User: The target is the anaphase-promoting complex subunit 4 WD40 domain-containing protein from Endozoicomonas sp. 8E.

Target sequence: MVRKNTIHENNVASAALSAEACHLLTGSRDNTAKIYRHMADGSWETITTIPHESWVNATVFSLDGEHALTASRDGTAKIYSLGCDGSWSEKACLSHDGWVQSASFSDDGSYVVTAGGHMVKITELKRSDLLPASPLFQRICTIL

Starting minibinder: MKKKSSNKFNVKFETDSGNEIIVPIRIEDGKIYVKVIMISKDGEYEKSFEMDASKLYEFEVIQ

A model of the two together, with the target as the first chain:
């Protein structure tokens, strides 16, 4: 159950709960994703709004609950990380040449894969050069 | 089973022509092992490669 200040305009396209339901992440056709904290009274409080320029169609938490990932039709995927003060901040913005259709964390949460347009990106979260988008080793993969 | 940091993940997406692309990925011992699978009406195609996990990677799926 989400409090009224957490409601997207009736266009929620995706949602994810973190481990032990500490946080909720929603993605919406209102061009935002939102991260909510589970409060002691059982309610959810919006603590972060993640802006995009189009629909947010995929949302995922890492298994440890310390990273959040959004995928949008604006051609970007965004990674947010939980700080020691309980706040969430943007760690990366990954650009694709079309809608980001799919995004996933590795099992231990140290890597992210995103797919959109004609590109697949594999990103290691602990790299200090993720913002702005880093120079990438480019490989052309021909599917026969 | 000691692989608590064996990093398996995948993505799926669909091309404009309706082909399904699946990209299973495994990261182990400083290497990234990638398989790109395309499922089309004409059959299943795949290509595999490996690369050094110390770098960021981007690759293009060409139809």
């Amino acid at each position: 159950m989400v409090r009224k200040n957490t409601i997207h305009e009736n266009n929620v396209a995706s949602a994810a709960l973190s481990a032990e339901a500490c946080h909720l992440l929603t993605g919406s056709r209102d061009n935002t994703a939102k991260i909510y904290r589970h409060m002691a009274d059982g309610s959810w409080e919006t603590i972060t709004t993640i802006p995009h320029e189009s629909w947010v169609n995929a949302t995922v938490f890492s298994l440890d609950g310390e990273h959040a990932l959004t995928a949008s039709r604006d051609g970007t995927a965004k990674i947010y990380s939980l700080g020691c003060d309980g706040s969430w901040s943007e760690k990366a913005c990954l650009s694709h040449d079309g809608w980001v259709q799919s995004a996933s964390f590795s099992d231990d949460g140290s890597y992210v894969v995103t797919a959109g347009g004609h590109m697949v990106k594999i990103t290691e979260l602990k790299r200090s050069d993720l913002l702005p988008a880093s120079p990438l080793f480019q490989r052309i993969c021909t599917i026969l | 089973m000691k692989k608590k940091s064996s990093n398996k993940f995948n993505v799926k997406f669909e091309t404009d022509s309706g082909n399904e692309i699946i990209v299973p990925i495994r990261i182990e011992d400083g290497k990234i092992y990638v398989k790109v699978i395309m499922i089309s009406k004409d059959g299943e195609y795949e290509k595999s490669f490996e690369m050094d996990a110390s770098k960021l990677y981007e690759f293009e799926v060409i139809q």

Every structure and binding outcome here is computed, and none is measured. What happens in the first round, with the binder swaps N7R and E58Q?

Reply: Predicted binding is weaker. In the parent sequence, loop residue N7 hydrogen-bonds to the target's S106 and D108, while E58, on the fifth strand, lies against the target's M119 and forms a salt bridge with K121. Glutamine lacks the charge for that bridge, but the variant cannot be placed reliably, and either swap could be responsible.

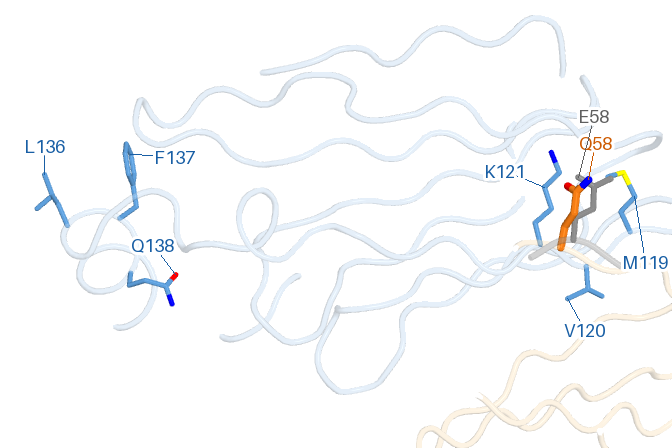
E58Q near M119, V120 and K121, with the old side chain gray, the new one orange and target residues blue. Here and below, any dashes link polar atoms that lie close in one sampled model; only those that persist from model to model count as bonds in the text.

User: What about F59Y in the binder?

Reply: This gives weaker predicted binding. F59 pairs its backbone with the target's V120 and rests its ring on V120 and I122. Tyrosine's added hydroxyl may suit that oily surface poorly, though there is no dependable pose to check.

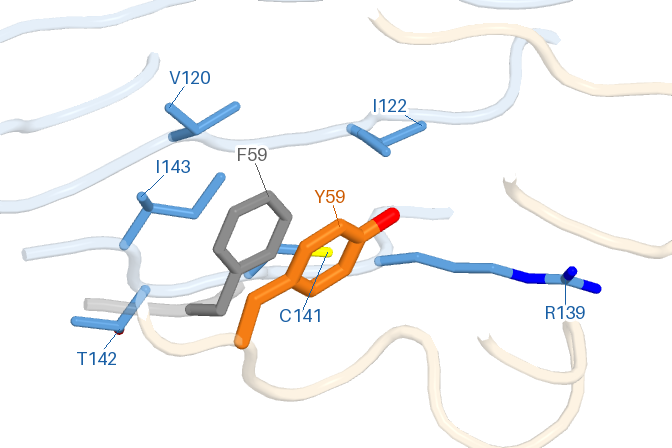
F59Y beside the target's V120 and I122.

User: And F59Y together with I32S?

Reply: Predicted binding is again weaker than the parent's. The binder's I32, on the third strand, touches the target's I122, so both swaps bring hydroxyls to the same hydrophobic patch. The pose is uncertain, and since F59Y is unfavorable alone, serine's share is unknown.

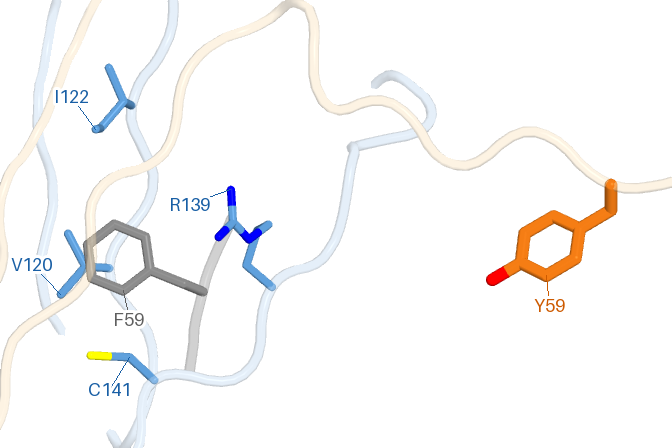
F59Y near the target's V120 and I122, with the variant overlaid on the earlier pose.

User: How do I21L and F59H fare?

Reply: The pair weakens predicted binding and yields no trustworthy pose. The binder's I21, on the second strand, has no lasting target contact. Histidine is more polar than F59 and may be a poorer partner for the target's V120 and I122, but its effect is not isolated.

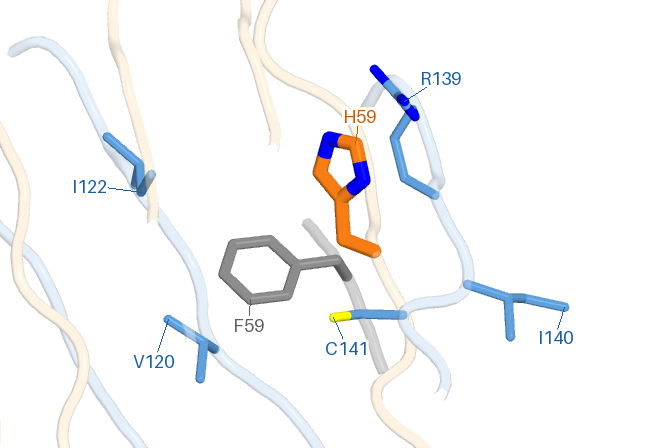
F59H near the target's V120 and I122, with the variant overlaid on the earlier pose.

User: What does L56S do?

Reply: Predicted binding is much stronger. L56, in the loop before the binder's fifth strand, leans on the target's T123, R127 and L136. Serine instead hydrogen-bonds to the backbone of E124, touches F137 and pairs its own backbone with Q138. A small polar residue seems to let the target's C-terminal tail settle alongside.

The binder's first strand also gains contacts with the target's D107, S104 and T114, while I32 leaves the target's I122. L56S joins the parent sequence.

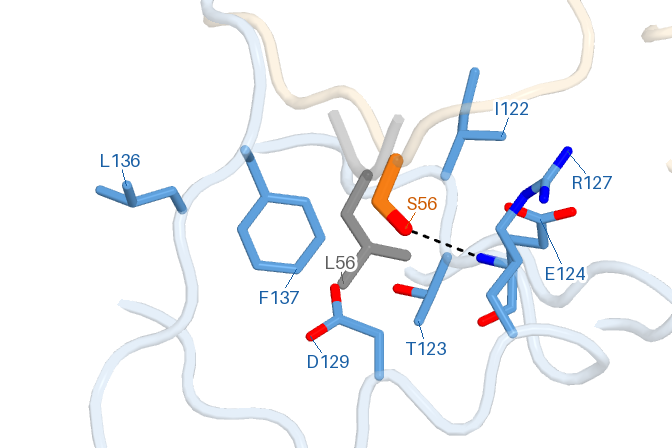
L56S among the target's T123, E124, R127, L136 and F137.

User: What comes of E46W?

Reply: Predicted binding is essentially unchanged. Glutamate and tryptophan alike only graze the target's L144 from the binder's fourth strand, so the large ring apparently finds little to bury against. The swap is not kept.

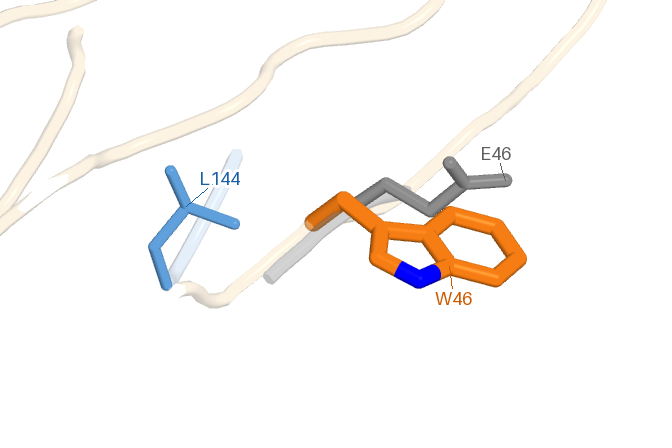
E46W near the target's L144.

User: How about D16S with I22F?

Reply: Together they make predicted binding stronger. The binder's loop residue D16 only brushes the target's H118, whereas serine hydrogen-bonds to it. Position 22, on the second strand, has no persistent target contact with either side chain. The new bond is a plausible cause, though an indirect effect of F22 cannot be excluded. Both swaps carry forward.

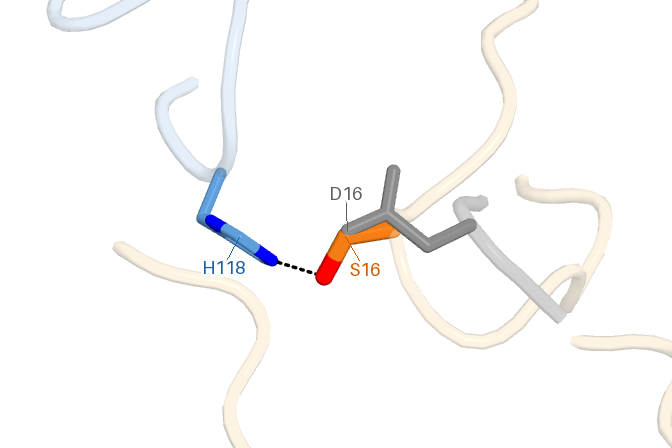
D16S beside the target's H118.

User: What follows from V11Y and Y45E?

Reply: Predicted binding becomes much weaker. V11, on the binder's first strand, nestles against the target's S102, A103, V113, T114 and A115. Tyrosine loses A103 and T114, and the binder's N7 lets go of the target's D108, despite some new packing elsewhere. Position 45 skims the target's L144 before and after. The ring may be too bulky for valine's site, although Y45E could contribute.

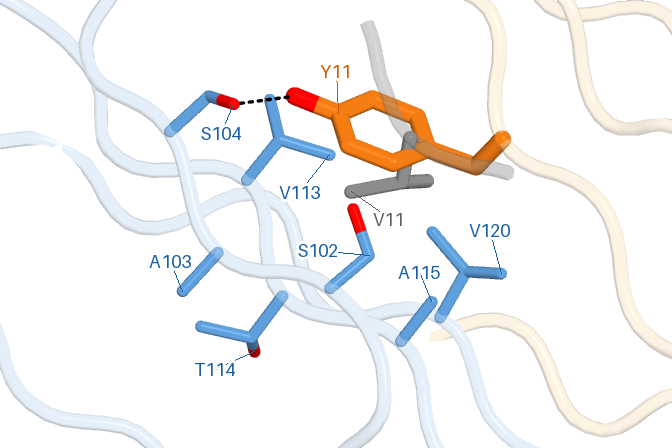
V11Y against the target's S102, A103, V113, T114 and A115.

User: And I27N with E58Y?

Reply: The result is far weaker predicted binding, with no reliable pose. I27, on the binder's second strand, normally rests on the target's Y111. By now E58 both forms a salt bridge with the target's K121 and pairs its backbone with Q138 and I140 in the tail. Losing either the hydrophobic side chain or the negative charge could explain the drop.

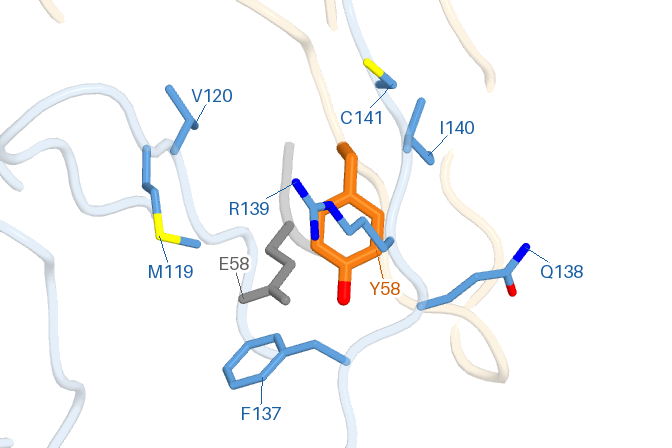
E58Y near the target's M119, F137 and R139, with the variant overlaid on the earlier pose.

User: What happens with F13W and T15D?

Reply: Predicted binding comes out stronger. Both sit on the binder's first strand. Tryptophan keeps F13's contacts with the target's Q101, A115 and V120, extends over G116 and G117, and hydrogen-bonds to the G117 backbone. Glycines leave room for a broad ring, and the indole NH supplies a donor that phenylalanine lacks.

T15 simply touches the target's H118, while D15 also hydrogen-bonds to it, as the binder's S16 gives up that bond. Either swap may drive the gain, and both enter the parent sequence.

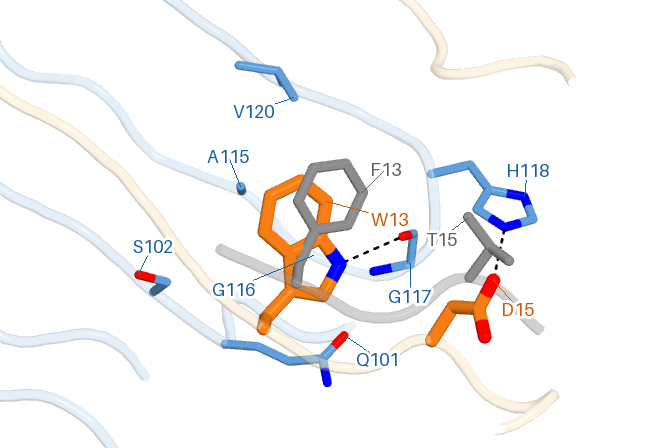
F13W and T15D by the target's Q101, A115, G116, G117 and H118.

User: What is the effect of F9M?

Reply: There is no appreciable change in predicted binding. F9, on the binder's first strand, contacts the target's F105, S106, Y111, V112, V113 and I122. Methionine reaches all but I122, suggesting that a flexible hydrophobic chain can stand in for the ring. The parent retains F9.

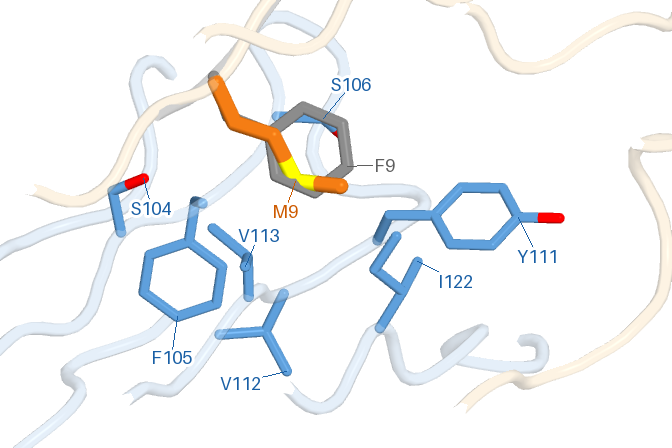
F9M among the target's F105, Y111, V113 and I122.

User: What about K47E and F59N?

Reply: Predicted binding is much weaker, and the binder shifts position. In the parent, F59 lies against the target's V120, I140 and T142. Asparagine loses this packing and the backbone pairing with V120, merely grazing Q138. On the fourth strand, K47's faint contact with the target's last residues disappears, and farther off N7 and K8 release the target's D107. The result fits a need for a hydrophobic ring at 59, but the charge reversal may also matter.

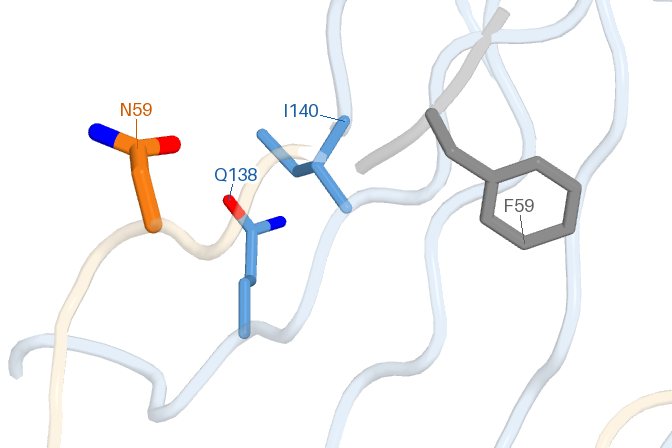
F59N near the target's Q138 and I140, with the old binder overlaid on the new pose.

User: How do K12S and W13T turn out?

Reply: They leave predicted binding weaker. The binder's position 12 bonds to the target's S102 through its backbone, which serine preserves. T13 hydrogen-bonds to the target's Q101 and G117 and still touches A115, but no longer covers G116, G117 or V120. The binder's D15 also loses its bond to H118. Polar contacts apparently cannot replace the ring's coverage, though the swaps are not separated.

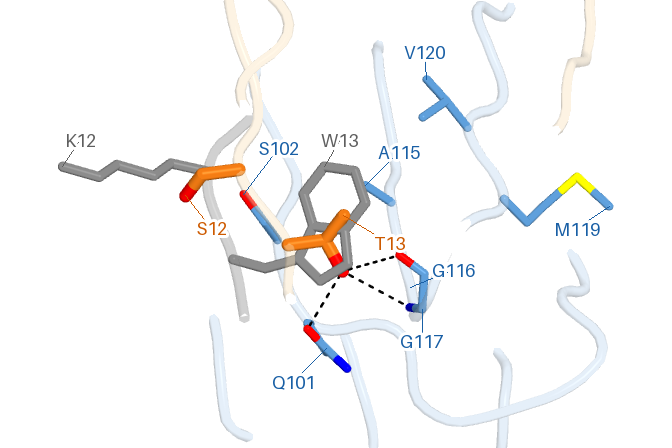
W13T and K12S near the target's Q101, S102, A115 and V120.

User: And K47E paired with E60D?

Reply: Much weaker binding is predicted, with a displaced pose. E60, on the binder's fifth strand, lies against the target's H118 and M119, whereas the shorter aspartate just brushes H118 and L144. E47 again has no lasting contact, and the binder's F49 leaves the target's I140. Both variants carrying K47E shift, which casts suspicion on it without isolating it.

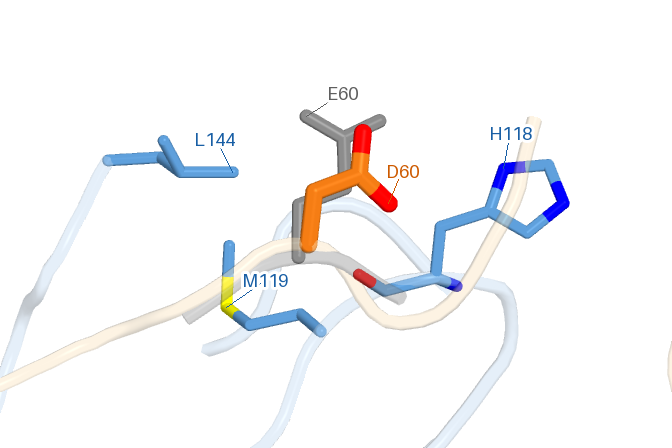
E60D near the target's H118, M119 and L144.

User: What do V11A and E58D do?

Reply: Predicted binding is far weaker. Alanine keeps only the target's V113 from valine's site, and the binder's W13 loses its bond to G117. E58 has salt bridges with the target's K121 and R139, plus backbone pairing with Q138 and I140, but D58 makes only a glancing contact with F137. The charge is unchanged, so reach may matter at 58, though the underfilled site at 11 could also be responsible.

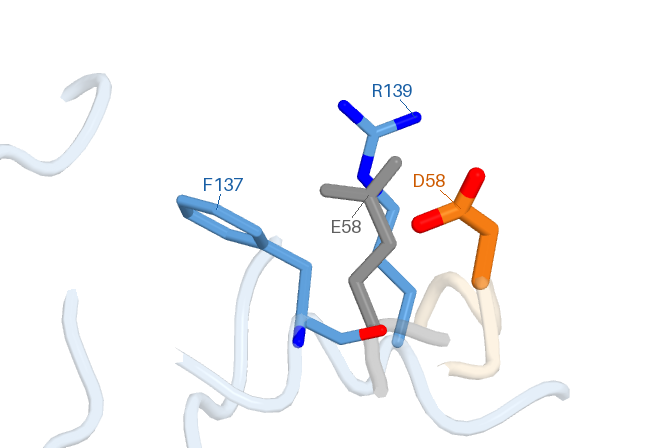
E58D near the target's F137 and R139, with the old binder overlaid on the new pose.

User: What about Y57R with E60D?

Reply: This combination makes predicted binding much weaker. On the binder's fifth strand, arginine preserves Y57's backbone pairing with the target's I122 but loses its packing on Q138 and I140. D60 retains the target's M119 but not H118. The binder's Y45 and F49 also leave the target's L144 and I140, so a looser hold on the tail is a possible explanation, with neither swap singled out.

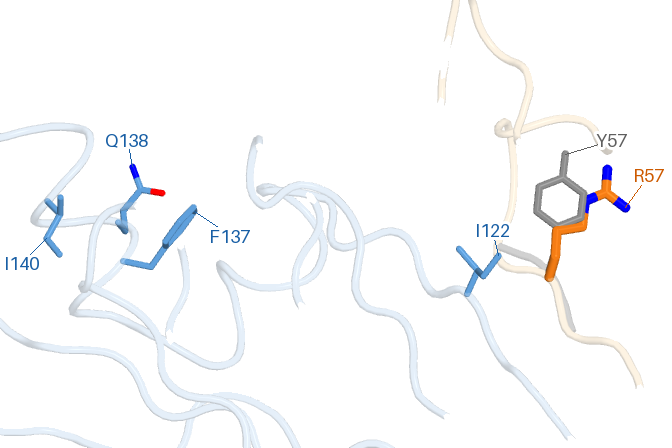
Y57R near the target's I122, Q138 and I140.

User: And F9Y?

Reply: Predicted binding is much weaker from this swap alone. Tyrosine still touches the target's F105, S106 and V113 but loses Y111, V112 and I122. The binder's K8 and D15 also lose hydrogen bonds to the target's D107 and H118. Since methionine is tolerated here, the likely problem is fitting a hydroxyl on a rigid ring into a largely hydrophobic site.

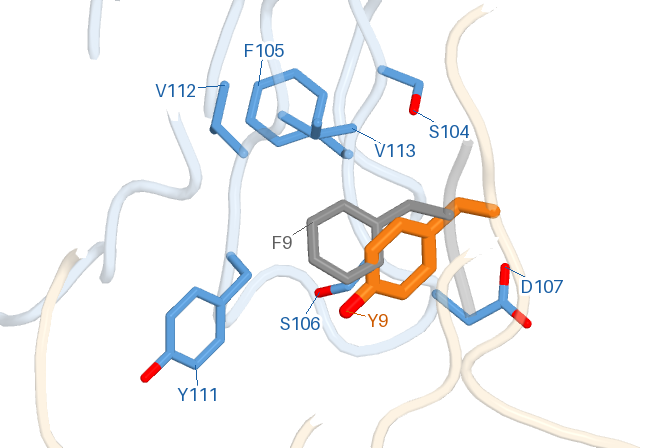
F9Y among the target's F105, S106, Y111, V112 and V113.

User: Which design is best overall, and what does this target want?

Reply: The best carries L56S, D16S, I22F, F13W and T15D. Its predicted binding is much stronger than the starting design's, and its modelled interface is confident.

Final sequence: MKKKSSNKFNVKWEDSSGNEIFVPIRIEDGKIYVKVIMISKDGEYEKSFEMDASKSYEFEVIQ

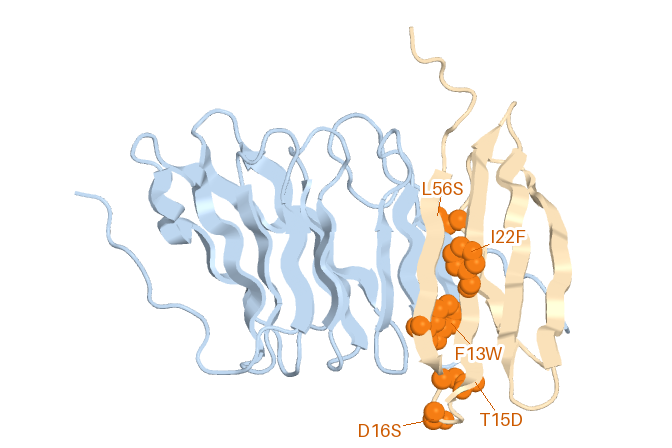
The final complex, with the target pale blue, the binder pale orange and side chains changed from the start as orange spheres.

The predictions favor a binder whose first and fifth strands carry the interface. On the first, they favor phenylalanine or methionine at 9 against the target's F105, Y111 and V113, a compact valine at 11, and tryptophan at 13 over A115 through G117. A hydrogen-bonding side chain at 15 or 16 suits the target's H118.

Serine at binder position 56 gives the clearest predicted gain, apparently by helping the fifth strand pair with the target's tail as well as its V120 and I122. That strand fares best with tyrosine at 57 against the target's I140, glutamate at 58 reaching K121 and R139, phenylalanine at 59 on V120 and I140, and glutamate at 60 against H118 and M119.

The predictions most directly disfavor tyrosine at binder positions 9 and 59, and leucine in place of serine at 56. Evidence from paired swaps also argues, less firmly, against resizing V11, shrinking W13, shortening either glutamate, replacing Y57 with arginine, reversing K47's charge, or making I27 or F59 polar.